A phenylalanine in a loop of the target, a phage tail protein, was the landmark of this site: side chains from the first and third helices of a 65-residue minibinder gathered around it. The site also took in a strand bearing aromatic residues and the partly hydrophobic face of a helix. All structures and binding effects described here were predicted by a model, and none was measured experimentally.

Target sequence: MFAAKSTCGFYDPSFQQCIPDDAVEITADEHMVLLEGQGKGKLISWGDDGYPFLTEMPAPSPEQLATVERAWRDSRLSATDSVVARHRDEQEEALGTTLTSEQYVELQTYRRTLRNWPEAGGFPLSEHRPPAPTWLSTLPQ

Starting binder: MSREERERFIRAMMRLYPLMEGLERRLRRLEERDPAEFERIVEVFRPGGSPSYPAGMRYLRERLQ

Structure prediction before any mutation:
């Protein structure tokens, strides 16, 4: 089994024809350890000697986390837009509403908290995401 | 392609992708079911310069059952 820094790849010379000139020989056990580490979220890095080894993935930057959390927030607002629109239509028709007035207030409070999420003290940490009202997951589709 | 070339390819794939469950069985099933597709996959991997391990795993999962 061969590993090549130039291509960041692995090669089996018994079948593959174009093995890079910088390739180094590794054992099947070394190859397995690298693949298992990569599957657990580690990074395969390459030394100056051309040999591959495992390192920890760099932590996401605050900017990368913020991008993810803004997208999550926008998704939650979008997912609840129809619930707000339905309640407003039901009020105008005076046929009774799917949400109680209290539930609607909770929904609007949740949506305001979502809009302000980027300015919250826990932003951009996902464990500090605004909690949804518990009843929201039980609504009929 | 000869039986010897086919067996050499399957053994190489098992060494390159040791964490893929049932890879040998799936490759042999594809060869029986669709020999032309099997040969196309062989030519993808013959030159070398394999895709990254996640990309290779994804490619095989999409083509094999």
């Amino acid at each position: 089994m061969f590993a090549a820094k130039s291509t960041c790849g692995f090669y089996d010379p018994s079948f593959q024809q174009c093995i890079p000139d910088d390739a180094v020989e590794i054992t099947a056990d070394e190859h397995m350890v690298l693949l298992e580490g990569q599957g657990k979220g580690k990074l395969i890095s390459w030394g100056d000697d051309g040999y591959p080894f495992l390192t920890e993935m760099p932590a996401p930057s605050p900017e990368q986390l913020a991008t993810v959390e803004r997208a999550w927030r926008d998704s939650r607002l979008s997912a609840t837009d129809s619930v707000v629109a339905r309640h407003r239509d039901e009020q105008e028709e005076a046929l009774g509403t799917t949400l109680t007035s209290e539930q609607y207030v909770e929904l609007q409070t949740y949506r305001r908290t979502l809009r302000n999420w980027p300015e919250a003290g826990g932003f951009p940490l996902s464990e500090h995401r605004p909690p949804a009202p518990t009843w929201l997951s039980t609504l009929p589709q | 392609m000869s039986r010897e070339e086919r067996e050499r390819f399957i053994r190489a794939m098992m060494r390159l992708y040791p964490l893929m469950e049932g890879l040998e069985r799936r490759l042999r099933r594809l060869e029986e079911r669709d020999p032309a597709e099997f040969e196309r996959i062989v030519e993808v991997f013959r030159p070398g310069g394999s895709p990254s391990y996640p990309a290779g795993m994804r490619y095989l999962r999409e083509r094999l059952q």

At the start, binder Phe9, Ala12, Val42 and Arg46 surrounded target Phe15. Binder Leu16 lay against target Met1, Phe10, Tyr11 and Asp12, while binder Pro18, Leu19 and Tyr53 covered the target helix around Leu35. Every substitution was made in the binder, and each design was compared with the reference, meaning the best design up to that point.

## Design 1: position 42

With alanine in place of Val42, the design ranked higher than the start and became the reference. The valine, in the third helix, had rested on target Phe15, which alanine hardly reached. Binder Arg8 also loosened from target Ser14, binder Leu16 left target Met1, and binder Ser50 lost its hydrogen bond to target Gln16. These losses did not explain the improvement.

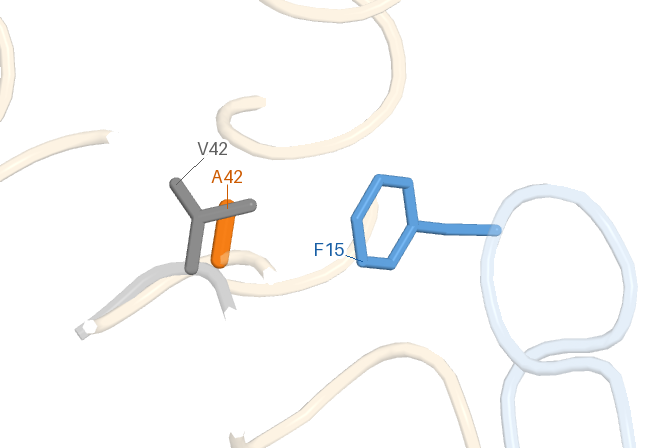
Alanine in place of Val42 beside target Phe15, with the old side chain gray, the new one orange and the target blue. Throughout, dashed lines are the polar contacts of just the one model drawn; a bond that most other predictions lack is treated as absent in the text.

## Design 2: positions 9, 48 and 49

Aspartate in place of Phe9 and alanines in place of Gly48 and Gly49 greatly reduced predicted binding. The model could not place this binder reliably. Binder Phe9 had leaned on target Phe15, and the backbone of binder Gly49 had hydrogen-bonded to target Tyr11. A charge beside the target ring may have been costly, as may the loss of glycine's flexibility where the third helix ended.

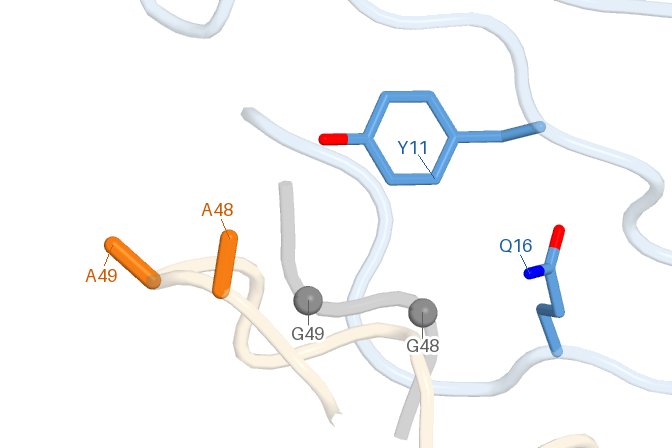
Alanines in place of Gly48 and Gly49, overlaid on the reference pose near target Tyr11 and Gln16.

## Design 3: positions 12, 15 and 53

The design with glutamate in place of Ala12, lysine in place of Arg15 and proline in place of Tyr53 ranked far lower. No dependable complex emerged. Binder Ala12 had sat against target Asp12 and Phe15, and binder Arg15 had formed a salt bridge with that aspartate. Glutamate could have repelled it, while proline could have disturbed the fourth helix where it met target Leu35.

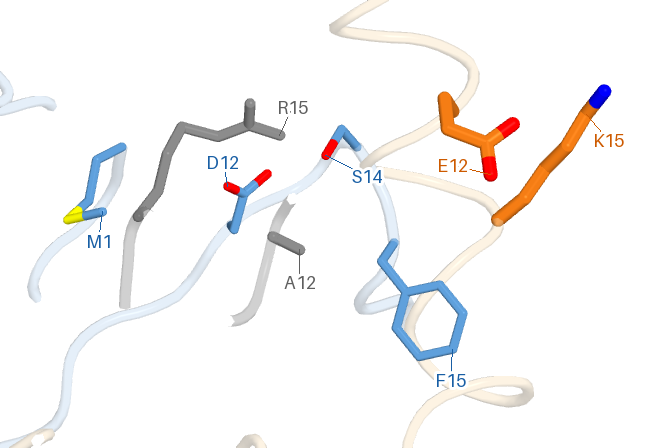
Lysine in place of Arg15 and glutamate in place of Ala12, overlaid on the reference pose near target Asp12, Ser14 and Phe15.

## Design 4: position 46

Phenylalanine in place of Arg46 made the design much less likely to bind, by the model. The arginine, late in the third helix, had lain along target Phe15 and Gln17 and made a backbone-to-backbone hydrogen bond with the latter. The variant's position was uncertain, but a rigid ring seemed a poor substitute for that long, charged side chain.

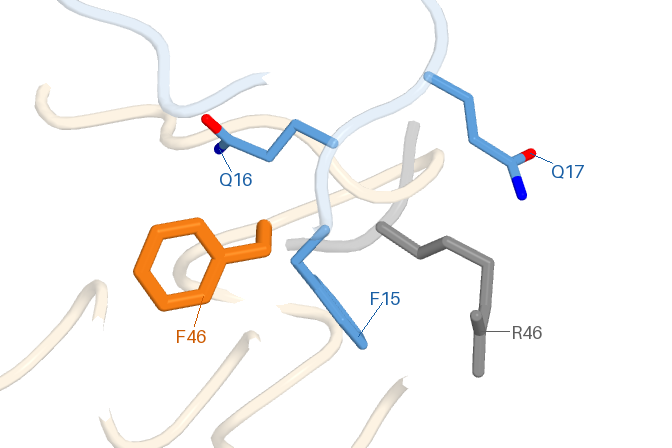
Phenylalanine in place of Arg46, overlaid on the reference pose beside target Phe15, Gln16 and Gln17.

## Design 5: positions 31, 42, 48 and 50

With arginine in place of Glu31, tyrosine in place of Ala42, asparagine in place of Gly48 and alanine in place of Ser50, predicted affinity fell sharply. The binding geometry was unresolved. None of the replaced residues had more than grazed the target, so lost contacts offered little explanation, though tyrosine might have crowded target Phe15.

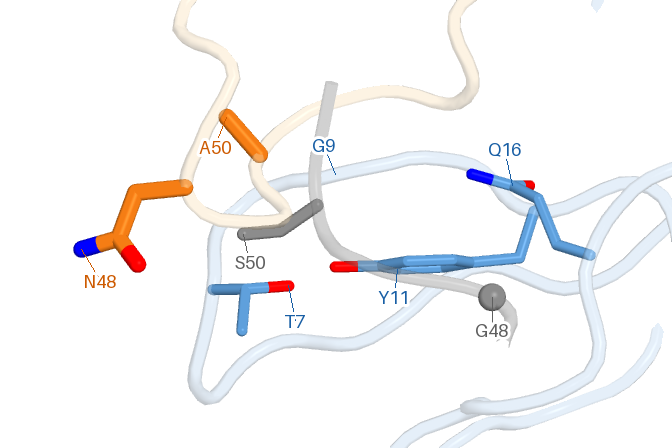
Alanine in place of Ser50 and asparagine in place of Gly48, near target Thr7, Gly9, Tyr11 and Gln16.

## Design 6: positions 5, 16 and 46

Lysine in place of Glu5, valine in place of Leu16 and histidine in place of Arg46 together ranked far lower. The model found no convincing fit. Valine may have been too short to reproduce leucine's contact with target Phe10, Tyr11 and Asp12, but the simultaneous loss of arginine beside target Phe15 could equally have been responsible.

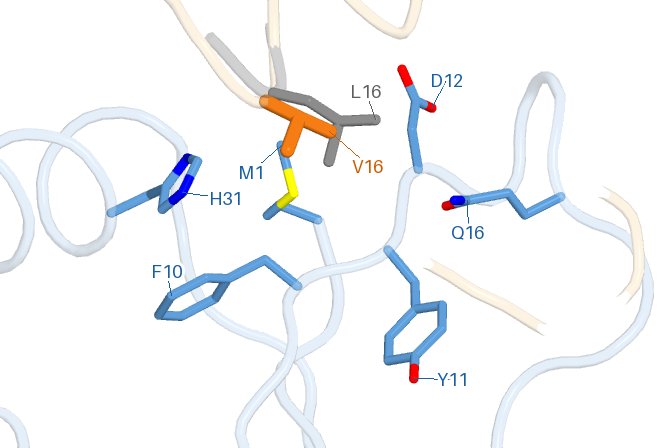
Valine in place of Leu16, near target Phe10, Tyr11 and Asp12.

## Design 7: positions 8, 18, 45 and 46

This design carried phenylalanine in place of Arg8, glutamate in place of Pro18, leucine in place of Phe45 and tryptophan in place of Arg46. Predicted binding was greatly reduced, and its placement was unreliable. The proline, in a binder loop, had nestled against target Met32 and Leu35, a greasy patch unlikely to welcome a carboxylate. An aromatic ring at binder position 46 was another suspect.

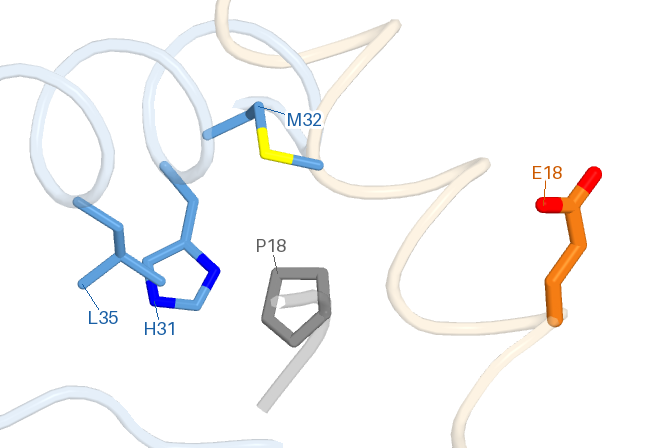
Glutamate in place of Pro18, overlaid on the reference pose beside target His31, Met32 and Leu35.

## Design 8: position 53

Phenylalanine in place of Tyr53 caused a steep fall in predicted affinity. The tyrosine, in the fourth helix, had rested against target Leu35, and removing only its hydroxyl left the model unsure where the binder belonged. No hydrogen bond from that group to the target had been seen, so the contacts left this result unexplained.

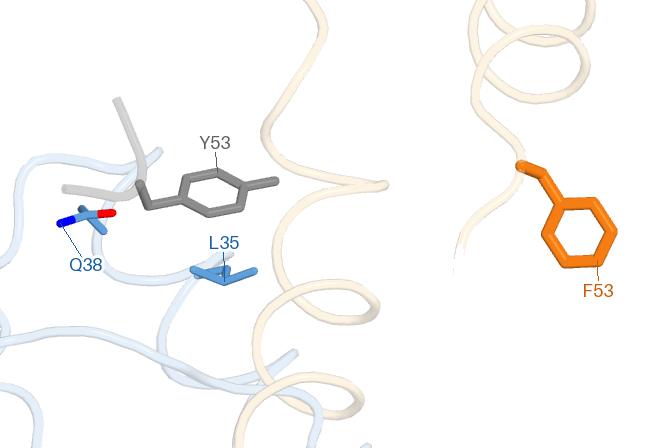
Phenylalanine in place of Tyr53, overlaid on the reference pose near target Leu35 and Gln38.

## Design 9: positions 12, 53 and 54

With arginine in place of Ala12, glutamine in place of Tyr53 and aspartate in place of Pro54, the model judged binding far less likely. It gave no trustworthy arrangement. Arginine may have been too large for alanine's spot against target Asp12 and Phe15, and glutamine removed the ring that had covered target Leu35.

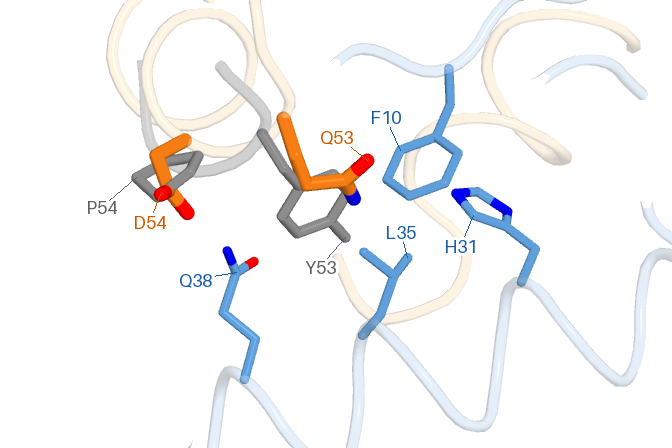
Aspartate in place of Pro54 and glutamine in place of Tyr53, overlaid on the reference pose near target Phe10, His31, Leu35 and Gln38.

## Design 10: positions 16, 42 and 50

Threonine in place of Leu16, serine in place of Ala42 and histidine in place of Ser50 left the design ranked much lower. Its contacts could not be assigned. Of the replaced residues, only the leucine had been closely engaged, suggesting that a short, polar side chain poorly suited target Phe10 and Tyr11, although that change was not isolated.

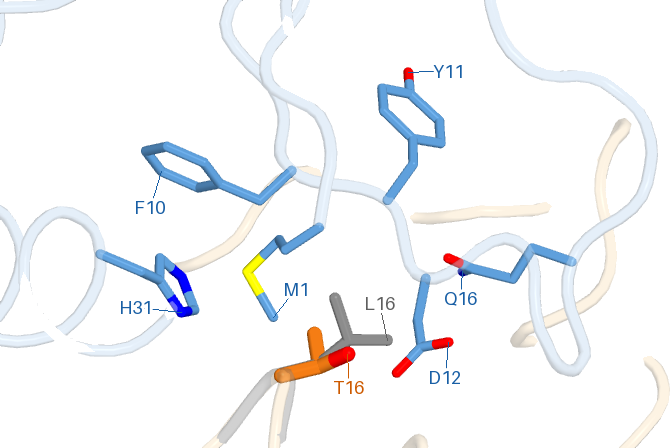
Threonine in place of Leu16, overlaid on the reference pose near target Phe10, Tyr11 and Asp12.

## Design 11: positions 15, 47 and 54

Tyrosine in place of Arg15, lysine in place of Pro47 and arginine in place of Pro54 improved predicted binding, and all were carried into the new reference. Binder position 15 traded its salt bridge to target Asp12 and hydrogen bonds to target Ser14 and His31 for close contact with target Met1, Asp12 and Ala28. Binder Lys47 lost proline's backbone hydrogen bond to target Cys18. Meanwhile, binder Arg54 settled against target Gln38, which proline had only brushed, and binder Tyr53 reached target Phe10. The added packing may have outweighed the polar losses, but no single substitution could be credited.

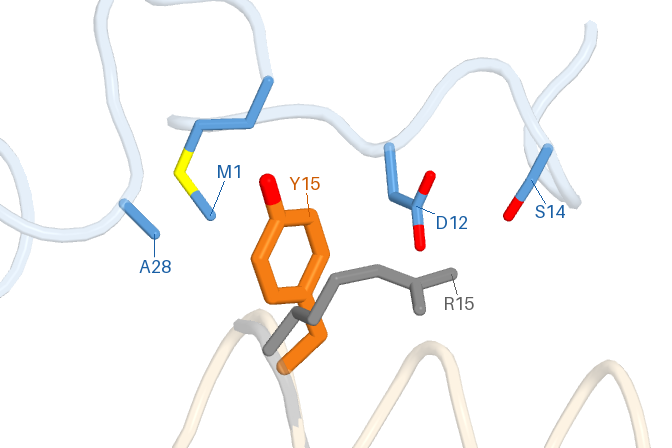
Tyrosine in place of Arg15, among target Met1, Asp12, Ser14 and Ala28.

## Design 12: positions 8, 16, 47 and 51

With lysine in place of Arg8, phenylalanine in place of Leu16, tyrosine in place of Lys47 and alanine in place of Pro51, the design ranked far below the new reference. The model settled on no clear binding mode. Phenylalanine may have overfilled leucine's space beside target Phe10 and Tyr11, and the contact of binder Arg8 with target Ser14 and Phe15 may also have been missed.

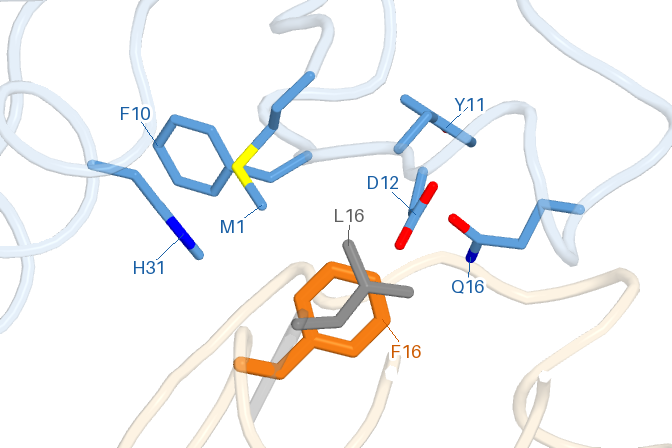
Phenylalanine in place of Leu16, near target Phe10, Tyr11 and Asp12.

## Design 13: positions 15, 37, 44 and 52

With arginine in place of Tyr15, alanines in place of Glu37 and Val44, and proline in place of Ser52, predicted affinity rose, making this the reference. Binder Arg15 recovered its salt bridge to target Asp12, its hydrogen bond to target Ser14 and its backbone hydrogen bond to target His31. Binder Pro52 touched target Cys8, as serine had, while binder Ser50 gained hydrogen bonds to target Tyr11 and the backbone of target Phe10, and lay against that tyrosine. Binder Tyr53 withdrew from target Phe10.

Proline may have stiffened the loop in a useful shape, and the alanines, which had no lasting target contact, may have steadied the third helix. Their effects could not be separated from the arginine's return.

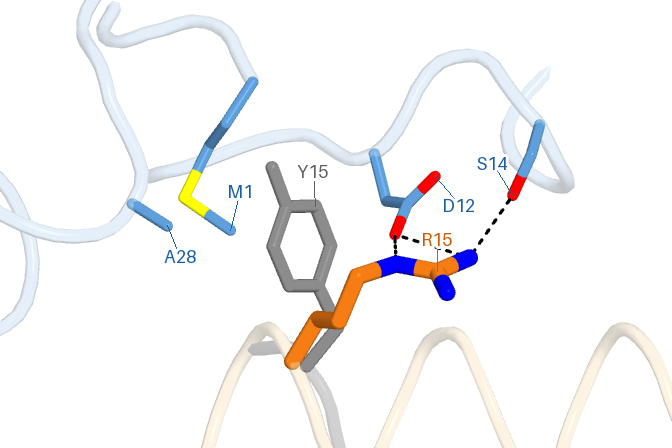
Arginine in place of Tyr15, among target Met1, Asp12, Ser14 and Ala28.

## Design 14: position 54

Tryptophan in place of Arg54 ranked lower. The ring kept arginine's contact with target Gln38 and extended to target Gly39. Binder Leu16 gained a backbone hydrogen bond to target His31, but binder Pro52 left target Cys8. The bulky ring may have shifted the binder at the expense of that loop's fit.

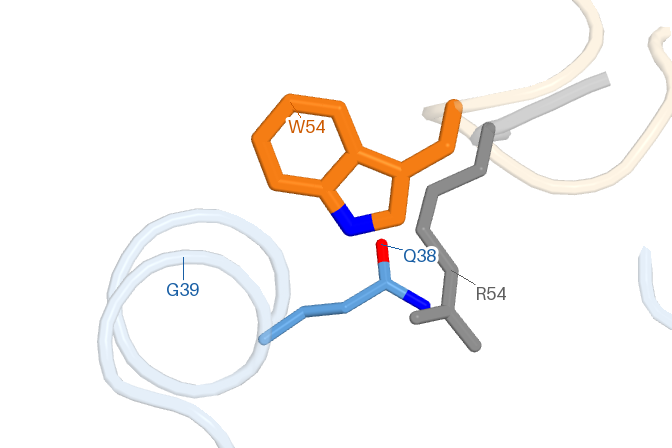
Tryptophan in place of Arg54, beside target Gln38 and Gly39.

## Design 15: positions 15, 46 and 50

Histidine in place of Arg15, methionine in place of Arg46 and leucine in place of Ser50 strongly reduced predicted binding. Histidine offered target Asp12 a hydrogen bond but no salt bridge, and leucine lost serine's bonds to target Phe10, Tyr11 and Gln16. Methionine preserved the contacts with target Phe15 and Gln17. Binder Pro52 also left target Cys8, and new contacts with target His31 apparently did not compensate for the weakened polar network.

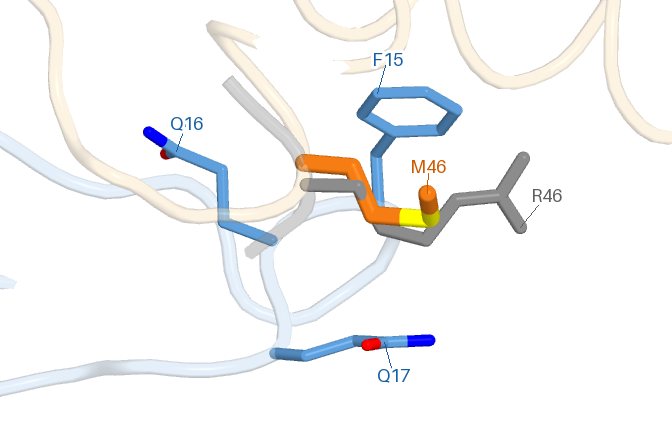
Methionine in place of Arg46, beside target Phe15, Gln16 and Gln17.

## Design 16: positions 8, 18 and 46

A binder with serine in place of Arg8, alanine in place of Pro18 and lysine in place of Arg46 was far less likely to bind, by the model. Lysine retained arginine's contacts, and serine gained a hydrogen bond to the backbone of target Ser14. Alanine, however, lost target Leu35 and only skimmed target Met32, while binder Ser50 and Pro52 let go of target Gln16 and Cys8, respectively. A looser fit at both binder loops was a plausible cause.

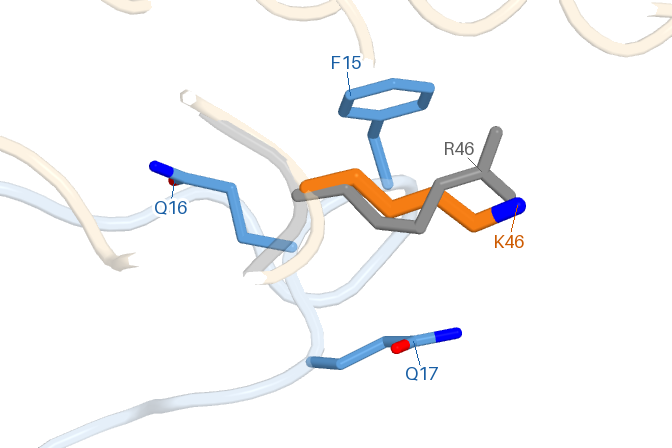
Lysine in place of Arg46, beside target Phe15, Gln16 and Gln17.

## Design 17: position 19

With tryptophan in place of Leu19, predicted affinity fell steeply. From its loop, the leucine had spanned target Met32, Leu35 and Glu36, whereas tryptophan held only target Leu35. Binder Arg54 also parted from target Gln38, and binder Ser50 from target Gln16. The larger side chain probably kept the binder from seating closely on the target helix.

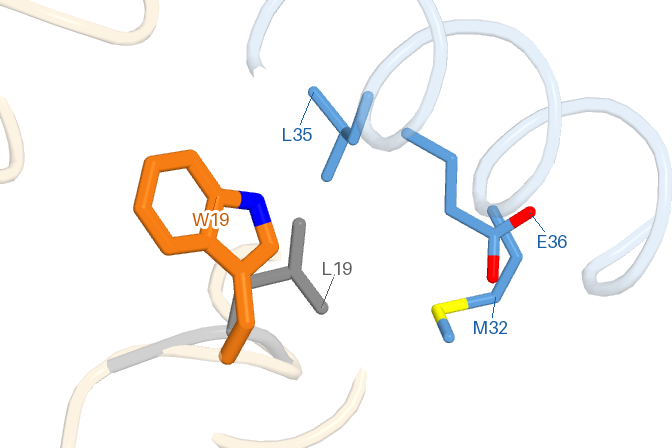
Tryptophan in place of Leu19, near target Met32, Leu35 and Glu36.

## Design 18: positions 8, 16, 46 and 49

Asparagines in place of Arg8 and Arg46, alanine in place of Leu16 and threonine in place of Gly49 gave a design that ranked far lower. The complex was too uncertain to interpret. Shorter side chains at binder positions 16 and 46 probably gave less cover to target Phe10, Tyr11 and Phe15.

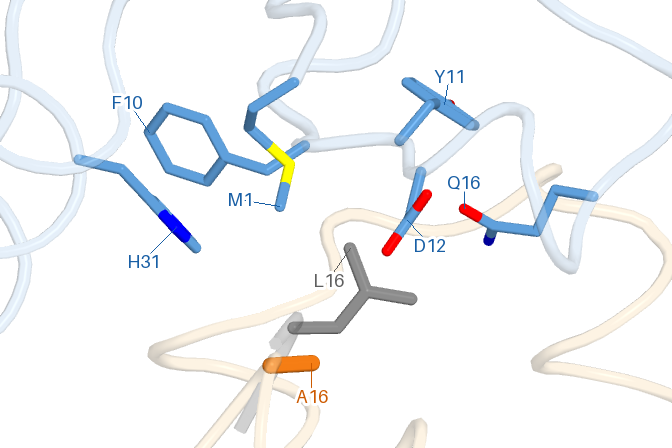
Alanine in place of Leu16, near target Phe10, Tyr11 and Asp12.

## Design 19: position 16

Histidine in place of Leu16 sharply reduced predicted binding. It stayed against target Phe10 and hydrogen-bonded to its backbone, but gave up leucine's contact with target Tyr11 and Asp12. Binder Ser50 also lost its hold on target Tyr11 and Gln16. The new hydrogen bond seemed a poor exchange for a well-fitted hydrophobic side chain.

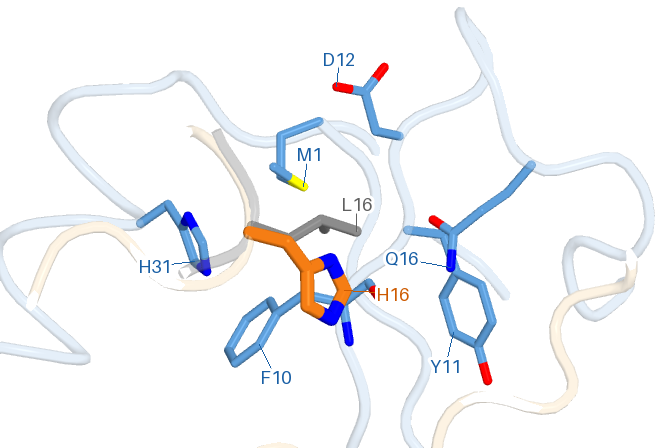
Histidine in place of Leu16, near target Phe10, Tyr11, Asp12 and Gln16.

## The overall best and the target's preferences

Design 13 was the best overall, ranking far higher than the start, with a confidently predicted interface. It carried alanines in place of Glu37, Val42 and Val44, lysine in place of Pro47, proline in place of Ser52 and arginine in place of Pro54.

Final binder: MSREERERFIRAMMRLYPLMEGLERRLRRLEERDPAAFERIAEAFRKGGSPPYRAGMRYLRERLQ

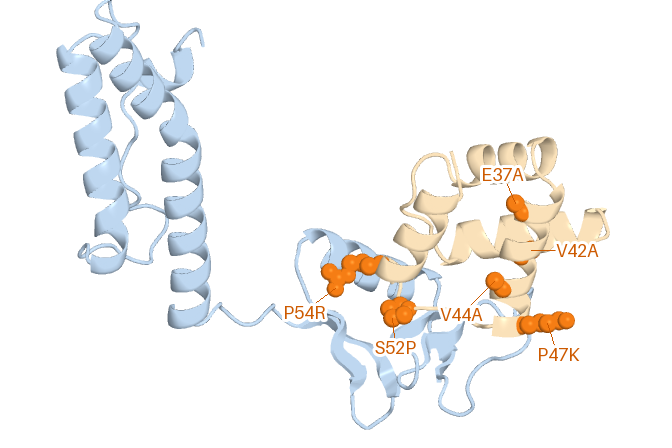
The final complex, with the target pale blue, the binder pale orange and the side chains that differ from the start as orange spheres.

The predictions favored medium-sized aliphatic side chains at binder positions 16 and 19, with leucines against target Phe10 and Tyr11 and against target Met32 and Leu35, respectively. They also favored binder Arg46 along target Phe15 and Gln17, and binder Tyr53 on target Leu35. A lone substitution at each of these positions caused a large predicted loss. Alanine was preferred to valine at binder position 42, the only gain traced to a single change.

Combined substitutions gave weaker support for keeping binder Phe9 and a small Ala12 around target Phe15, binder Pro18 on the target helix, and a hydrogen-bonding Ser50 with Pro52 in the binder loop along the target strand. Binder Arg15 paired well with target Asp12, although tyrosine there also appeared in an improved design. The predictions disfavored histidine at binder position 16, phenylalanine at 46 or 53, and tryptophan at 19 or 54, suggesting that a close fit mattered more here than added bulk or hydrophobicity.